A lone tryptophan, set in a strand beside a leucine-rich helix, marks the binding site on EccD, a type VII secretion integral membrane protein from Eggerthella. The sequence used here may be just one domain of the protein, and the binder is a nanobody.

Target: MRDEILVNVLLPATREAYDLWVPSALTVREASLLIARALASRAPARPDVVRGNALMSEDTGSLIDPSRVIGDIGLPHRARLVLV

Starting nanobody: QGQLVESGGGLVQPGGSLRLSCADAGDFFRFYTMAWYRQAPGKERELVARITSSGSTDYADFVKGRFTISRDNAKSTLYLQMNSLKPEDTAMYYCARGIFADGGYGYWGQGTRVTVSA

Predicted starting complex, target first:
């Protein structure tokens, strides 16, 4: 099993997207918090908008169950996600 | 929280050894890719070593087996064991953590100075 997976995460408030390596062992909830903290370091002027704790799939337009483990979801390569 | 604090730098003779430490007060240490970078005066910051959350390591070519990166997830601490030090290793050494695929890191420590001179 790969220990990290590649995702593309859109930060809606800035309309910027980032390619991130996300640990496969995290739940979606944990991953959203990790992502929010990482993106806040790249967007210091707007840290309040980087407080999401959920991920939405752009392909389905739906939230991904926060309790699921990232590695178990079957996300496609460079899956397009939104931090909400 | 999330602060990175480097320590262990100092003055050492060529051929000597130092062990650098980087303490991370954050919640997610075990999940970050962690790295050591260095910057000598007048030069660009360069990768020294990196270690993934699972412990896989990667070293810059100039290390040539002299340095060993390691992590202790229970203590939220990253290490760099530096042996056979040379004057060209003189630099500020920075700890970094991140998950960005572009090779960047989102968070950096303030650095610890290593000076190798006769």

All structures and binding outcomes here are computer predictions, not measurements. Residues are numbered sequentially along each chain, not by an antibody scheme. Each mutant is made from and compared with the baseline, the best design so far.

## Mutant 1

The binder's Phe100, in CDR3, sits among target residues Tyr18, Leu20, Ala38, Leu39 and Arg42. What does F100W do?

Prediction: The mutant comes out behind, and the starting design remains the baseline. No reliable bound arrangement emerges. Tryptophan's double ring may be too large for this pocket between strand and helix.

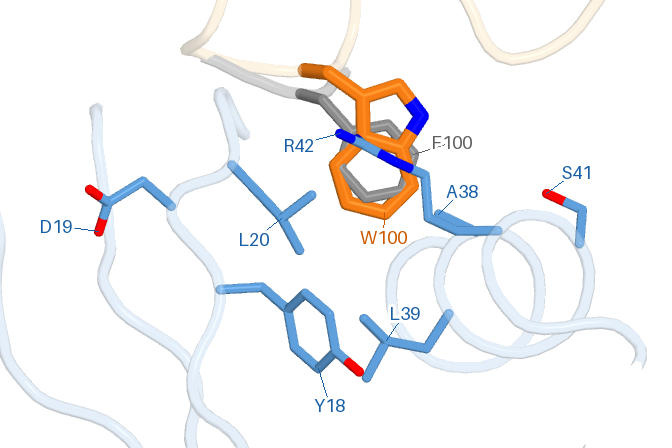
F100W near target Tyr18, Leu20, Leu39 and Arg42, with the old side chain gray, the new one orange and target residues blue. The close-ups each come from a single predicted structure, whose polar contacts are dashed; the text goes by what most predictions agree on, which may be fewer bonds.

## Mutant 2

In CDR1, Phe28 lies against target Leu33, Leu34 and Arg37, and Tyr32 against Leu34. In CDR3, Ile99 meets target Leu20, Leu34, Ile35 and Ala38 and shares a backbone hydrogen bond with Trp21. How do F28M, Y32L and I99F fare together?

Prediction: Modelled affinity is lower, so the baseline stands. The binder cannot be placed with confidence. A ring at position 99 might crowd the paired backbones, but any of the changes could be responsible.

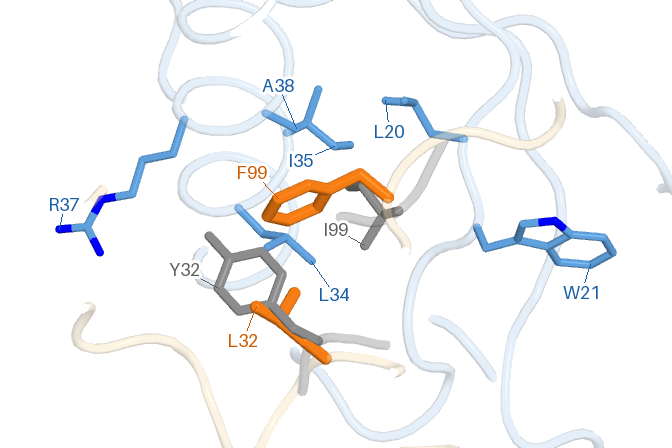
I99F and Y32L beside target Leu20, Trp21, Leu34 and Ala38.

## Mutant 3

The binder's Tyr32 rests on Leu34 of the target helix. What happens with Y32L alone?

Prediction: This mutant comes out far ahead and becomes the baseline. Leu32 keeps target Leu34 and adds Pro23. Nearby, the binder's Phe28 trades target Arg37 for Leu26, its Phe31 gains Ala25, and its Ile99 leaves Ile35. A smaller, nonpolar side chain probably lets CDR1 settle more snugly onto this hydrophobic patch. The previous loss therefore seems to involve F28M, I99F or both.

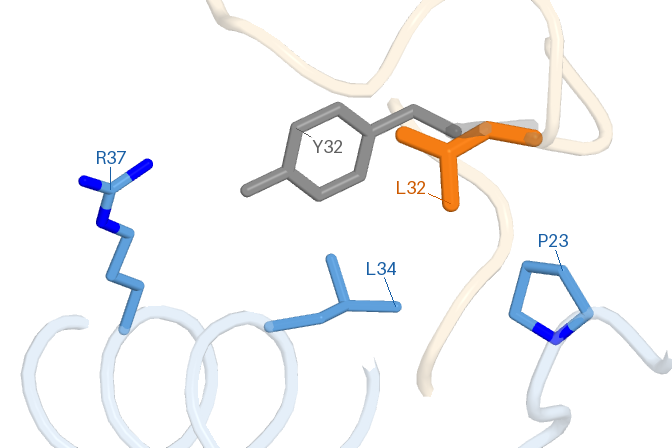
Y32L with target Pro23, Leu34 and Arg37.

## Mutant 4

The binder's Phe100 bridges Tyr18 and Leu20 on the target strand and Ala38, Leu39 and Arg42 on the helix. What follows from F100I?

Prediction: Computed affinity is far lower, and Phe100 stays. Isoleucine reaches only target Leu20 and Arg42, while the binder's Leu32 loses Pro23. A short, branched side chain apparently cannot span the pocket.

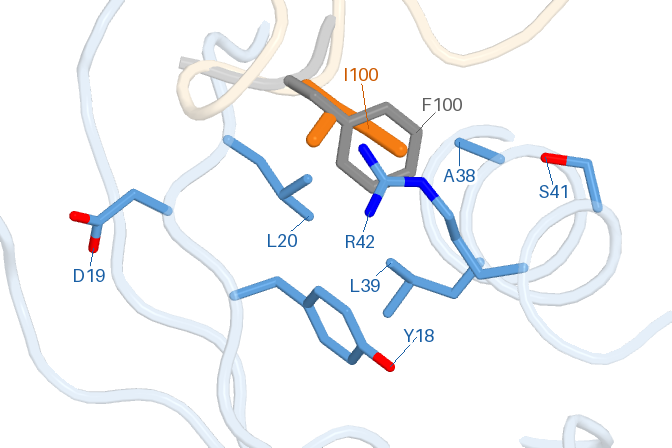
F100I among target Tyr18, Leu20, Ala38, Leu39 and Arg42.

## Mutant 5

In CDR2, Ser53 grazes target Asp3 and Ser54 hydrogen-bonds to it. In CDR3, Tyr107 brushes target Ser41. What is the effect of S53T, S54G and Y107F?

Prediction: The mutant falls far behind and is dropped. Phe107 settles against target Ser41, but neither Thr53 nor Gly54 holds a lasting contact. Glycine has no hydroxyl to offer the aspartate, a plausible cause, although the changes are not separated.

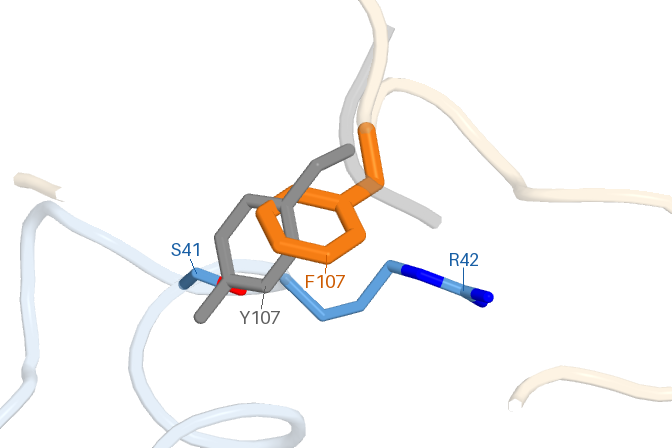
Y107F near target Ser41 and Arg42, with the old binder laid onto the new pose.

## Mutant 6

The binder's Arg50 and Ser53 in CDR2 and Gly104 in CDR3 make only glancing contact with target Glu4, Asp3 and Arg42, respectively. Where do R50Y, S53R and G104L lead?

Prediction: Expected affinity is much lower, leaving the baseline in place. The complex is too uncertain for contacts to explain the loss. Removing a positive charge near target Glu4, or a flexible glycine from CDR3, might contribute.

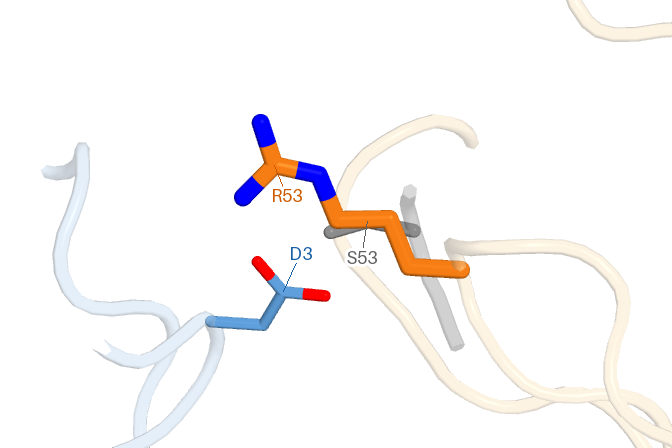
S53R beside target Asp3.

## Mutant 7

The ring of the binder's Phe100 touches target Tyr18, Leu20, Ala38, Leu39 and Arg42. How does F100M, with its long, flexible side chain, compare?

Prediction: It comes out far behind and is not kept. Methionine retains all those neighbours except Ala38, so the contacts alone hardly account for so large a drop. A flat, rigid ring probably fills the space better and gives up less freedom on binding.

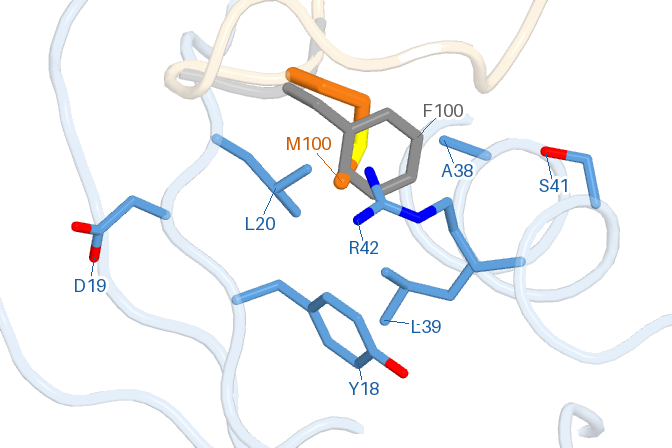
F100M with target Tyr18, Leu20, Ala38, Leu39 and Arg42.

## Mutant 8

Phe31 in CDR1 covers target Pro23, Ala25 and Leu26. What does adding a hydroxyl through F31Y do?

Prediction: Modelled affinity is about the same, and the baseline keeps Phe31. Tyrosine covers the same residues, suggesting that the shared ring does the packing and the hydroxyl is simply tolerated.

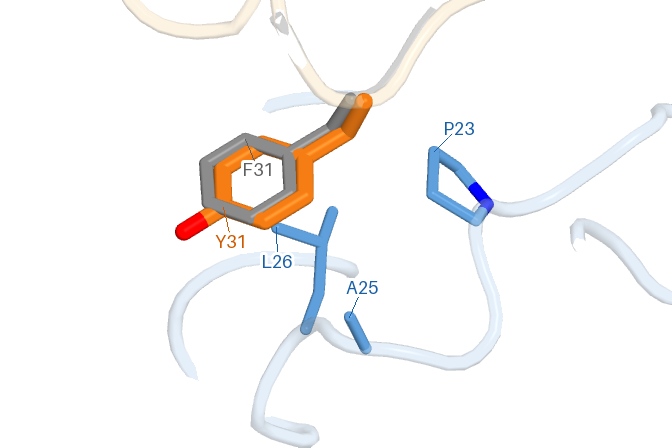
F31Y against target Pro23, Ala25 and Leu26.

## Mutant 9

The binder's Leu32 contacts target Pro23 and Leu34, its Phe100 fills the pocket around Leu20 and Leu39, and its Gly104 skims Arg42. What comes of L32I, F100D and G104W?

Prediction: The combination lands far behind and is discarded, with no dependable bound structure. Burying aspartate's charge in a largely nonpolar pocket is a likely penalty, even with target Arg42 nearby, though the other changes may add to it.

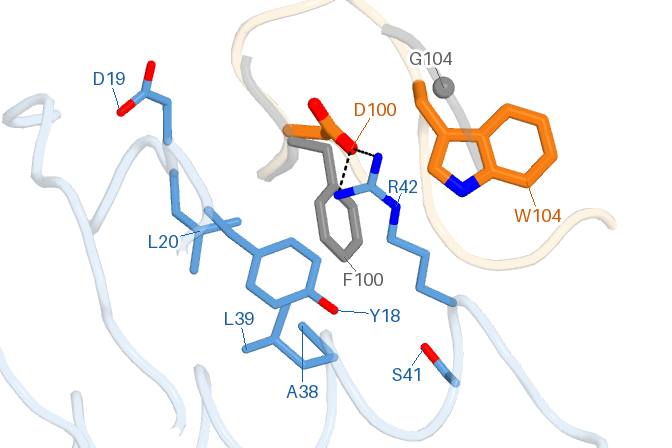
F100D and G104W near target Tyr18, Leu20, Leu39 and Arg42.

## Mutant 10

Asp27 in CDR1 forms a salt bridge with target Arg37, while Gly106 and Tyr107 in CDR3 lightly touch target Ser41. How does the design respond to D27G, G106A and Y107F?

Prediction: Computed affinity is far lower, and the baseline holds. Gly27 has no stable partner, Ala106 still only grazes target Ser41, and Phe107 moves against target Arg37 and Ala38. The lost charge pair may outweigh that new packing, but its share is not isolated.

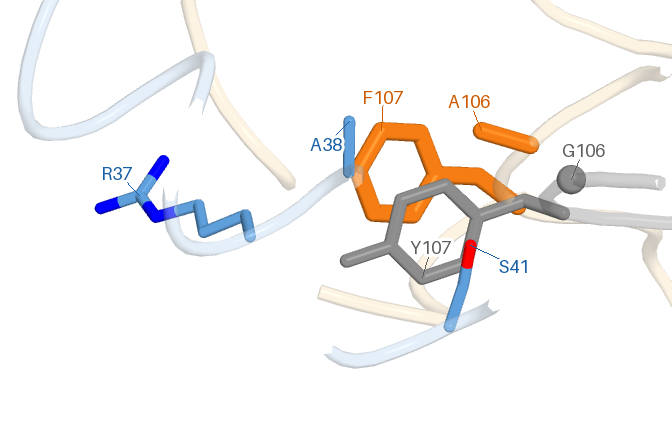
Y107F and G106A with target Arg37, Ala38 and Ser41.

## Mutant 11

The binder's Asp27 pairs with target Arg37, its Phe28 nestles among Leu26, Leu33 and Leu34, and its Ser53 just reaches Asp3. What happens with D27W, F28I and S53Y?

Prediction: This mutant comes out far behind and is set aside. Its placement on the target is uncertain, so new contacts cannot be read. Replacing both the charge at position 27 and the ring at 28 could loosen CDR1 from the helix.

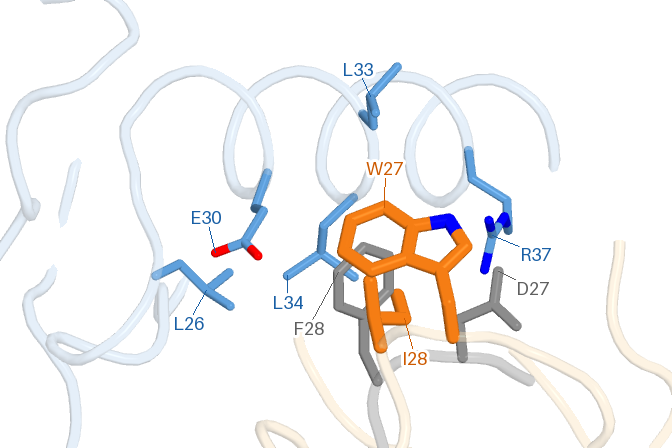
F28I and D27W near target Leu26, Leu33, Leu34 and Arg37.

## Mutant 12

The binder's Phe28 lies on target Leu26, Leu33 and Leu34. In CDR3, Tyr105 and Tyr107 scarcely meet target Arg42 and Ser41, respectively. What do F28I, Y105L and Y107H yield?

Prediction: Expected affinity is much lower, so none is kept. Ile28 misses target Leu33, and the binder's Asp27 loses its salt bridge to Arg37. Leu105 and His107 remain marginal. This points toward the shorter side chain at position 28, although the tyrosines might also support the shape of CDR3.

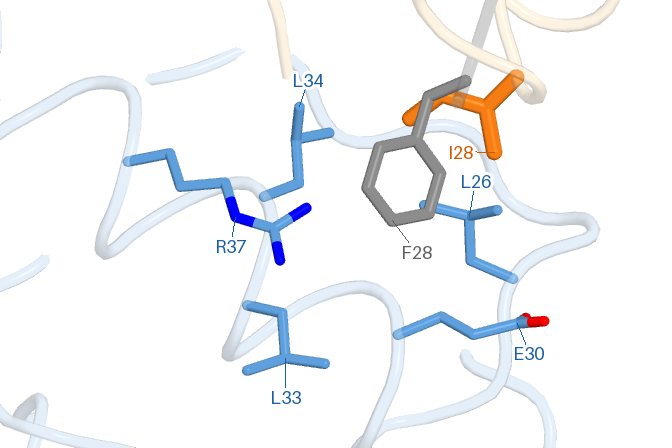
F28I beside target Leu26, Leu33, Leu34 and Arg37.

## Mutant 13

In CDR3, Gly98 grazes target Trp21. Ile99 contacts target Leu20, Leu34 and Ala38 and pairs its backbone with Trp21, while Ala101 rests on target Asp19 and pairs with its backbone. What results from G98I, I99V and A101R?

Prediction: Modelled affinity is higher, and these changes join Y32L in the baseline. Both backbone pairings survive. Arg101 adds a salt bridge to target Asp19 and packing against Leu6, though it approaches the like-charged Arg78. Val99 keeps target Leu20 but leaves the helix, Ile98 makes no persistent contact, and the binder's Thr33 gains a backbone hydrogen bond to target Glu4. Arginine's charge and long aliphatic stem offer a likely explanation, but the gain belongs to the set.

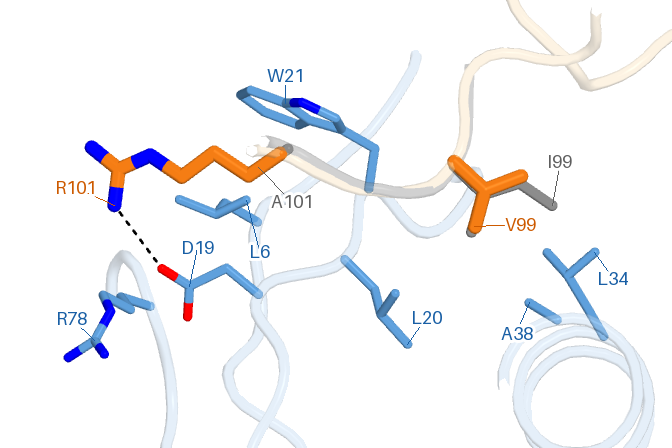
I99V and A101R with target Leu6, Asp19, Leu20, Trp21 and Arg78.

## Mutant 14

The binder's Phe28 touches target Leu26, Leu33 and Leu34, its Leu32 now rests on Leu34 alone, and its Ser54 hydrogen-bonds to Asp3. How do F28M, L32Y and S54Y perform?

Prediction: They come out far behind, and the baseline is unchanged. Met28 trades target Leu26 for Arg37, Tyr32 keeps target Leu34, and Tyr54 lies against target Asp3 and Ala25 without hydrogen bonds. The binder's Val99 gains Ala38, but its Phe31 loses Pro23 and Ala25, and its Thr33 loses the backbone bond to Glu4. Restoring tyrosine plausibly undoes the CDR1 fit seen with Y32L, perhaps compounded by the other changes.

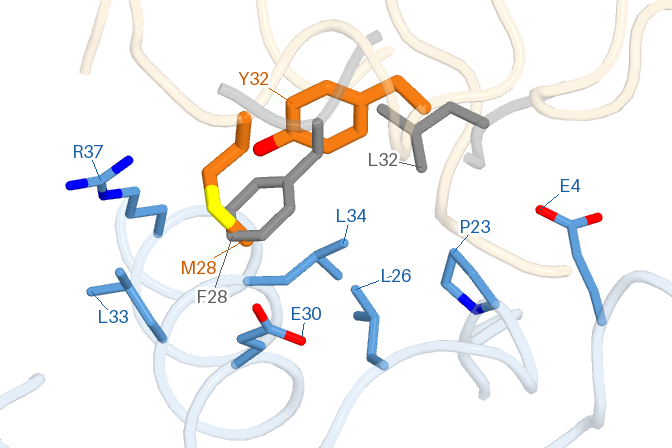
F28M and L32Y near target Pro23, Leu26, Leu33, Leu34 and Arg37.

## Mutant 15

The binder's Asp27 bridges to target Arg37, its Phe28 covers Leu26, Leu33 and Leu34, and its Val99 meets Leu20 and the Trp21 backbone. What is the effect of D27W, F28D and V99I?

Prediction: Computed affinity is lower, and the mutant is dropped. Trp27 lies on target Leu26 and Glu30, while Asp28 touches target Leu34 and takes over the Arg37 salt bridge. Ile99 keeps its backbone bond but exchanges target Leu20 for Ala38, and the binder's Leu32 loses Leu34. Swapping the places of ring and charge seems to preserve their roles only in part.

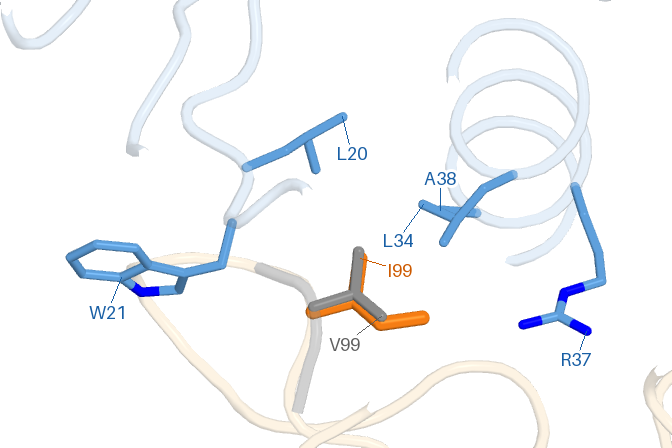
V99I beside target Leu20, Trp21, Leu34 and Ala38.

## Mutant 16

The binder's Phe100 still sits among target Tyr18, Leu20, Ala38, Leu39 and Arg42. What does F100L do?

Prediction: Leucine comes out behind, so phenylalanine stays. Like isoleucine, it holds only target Leu20 and Arg42. Hydrophobicity alone appears insufficient without the ring's reach and shape.

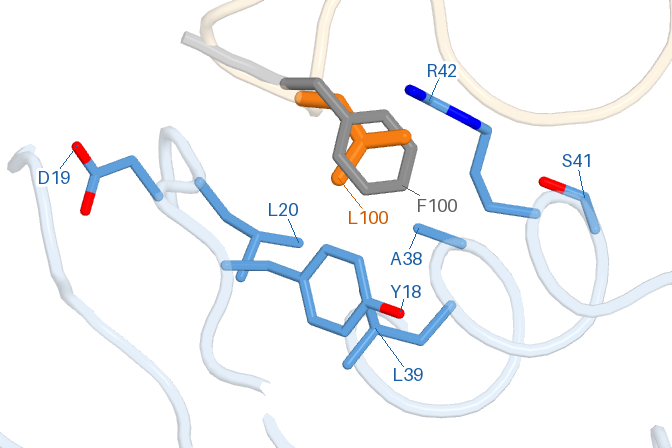
F100L among target Tyr18, Leu20, Ala38, Leu39 and Arg42.

## What the target wants

The best design carries Y32L, G98I, I99V and A101R. Its predicted affinity is far higher than that of the starting nanobody, and its interface is modelled with confidence.

Final nanobody: QGQLVESGGGLVQPGGSLRLSCADAGDFFRFLTMAWYRQAPGKERELVARITSSGSTDYADFVKGRFTISRDNAKSTLYLQMNSLKPEDTAMYYCARIVFRDGGYGYWGQGTRVTVSA

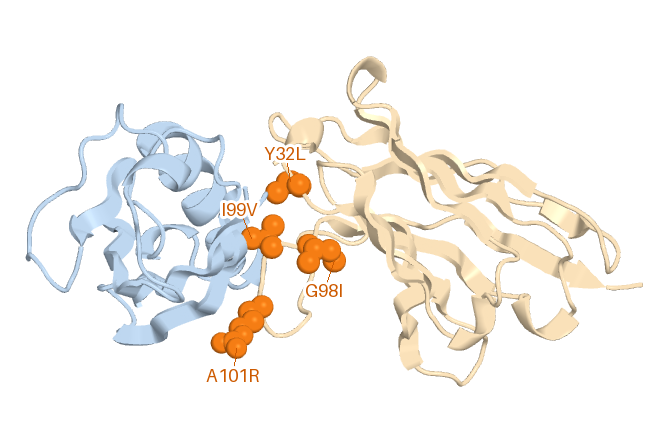
The whole final complex, with the target pale blue, the binder pale orange and side chains that differ from the start as orange spheres.

The predictions favor a CDR3 that pairs its backbone with target Asp19 and Trp21 and places Phe100 between strand and helix. Flanking it, Val99 lies on target Leu20 and Arg101 complements target Asp19, changes favored as a group with Ile98. The binder's Asp102 adds a salt bridge to target Arg42.

In CDR1, they favor leucine over tyrosine at position 32, the clearest single gain, and accept either phenylalanine or tyrosine at 31. Combined changes suggest keeping Phe28 on the target's leucine patch and Asp27 opposite target Arg37. Small hydroxyl-bearing side chains at binder positions 33 and 52 to 54 supply hydrogen bonds to target Glu4 and Asp3.

The predictions argue most directly against a larger ring or an aliphatic side chain at position 100. Less certainly, they discourage removing the charge at 27, the ring at 28 or the serine at 54.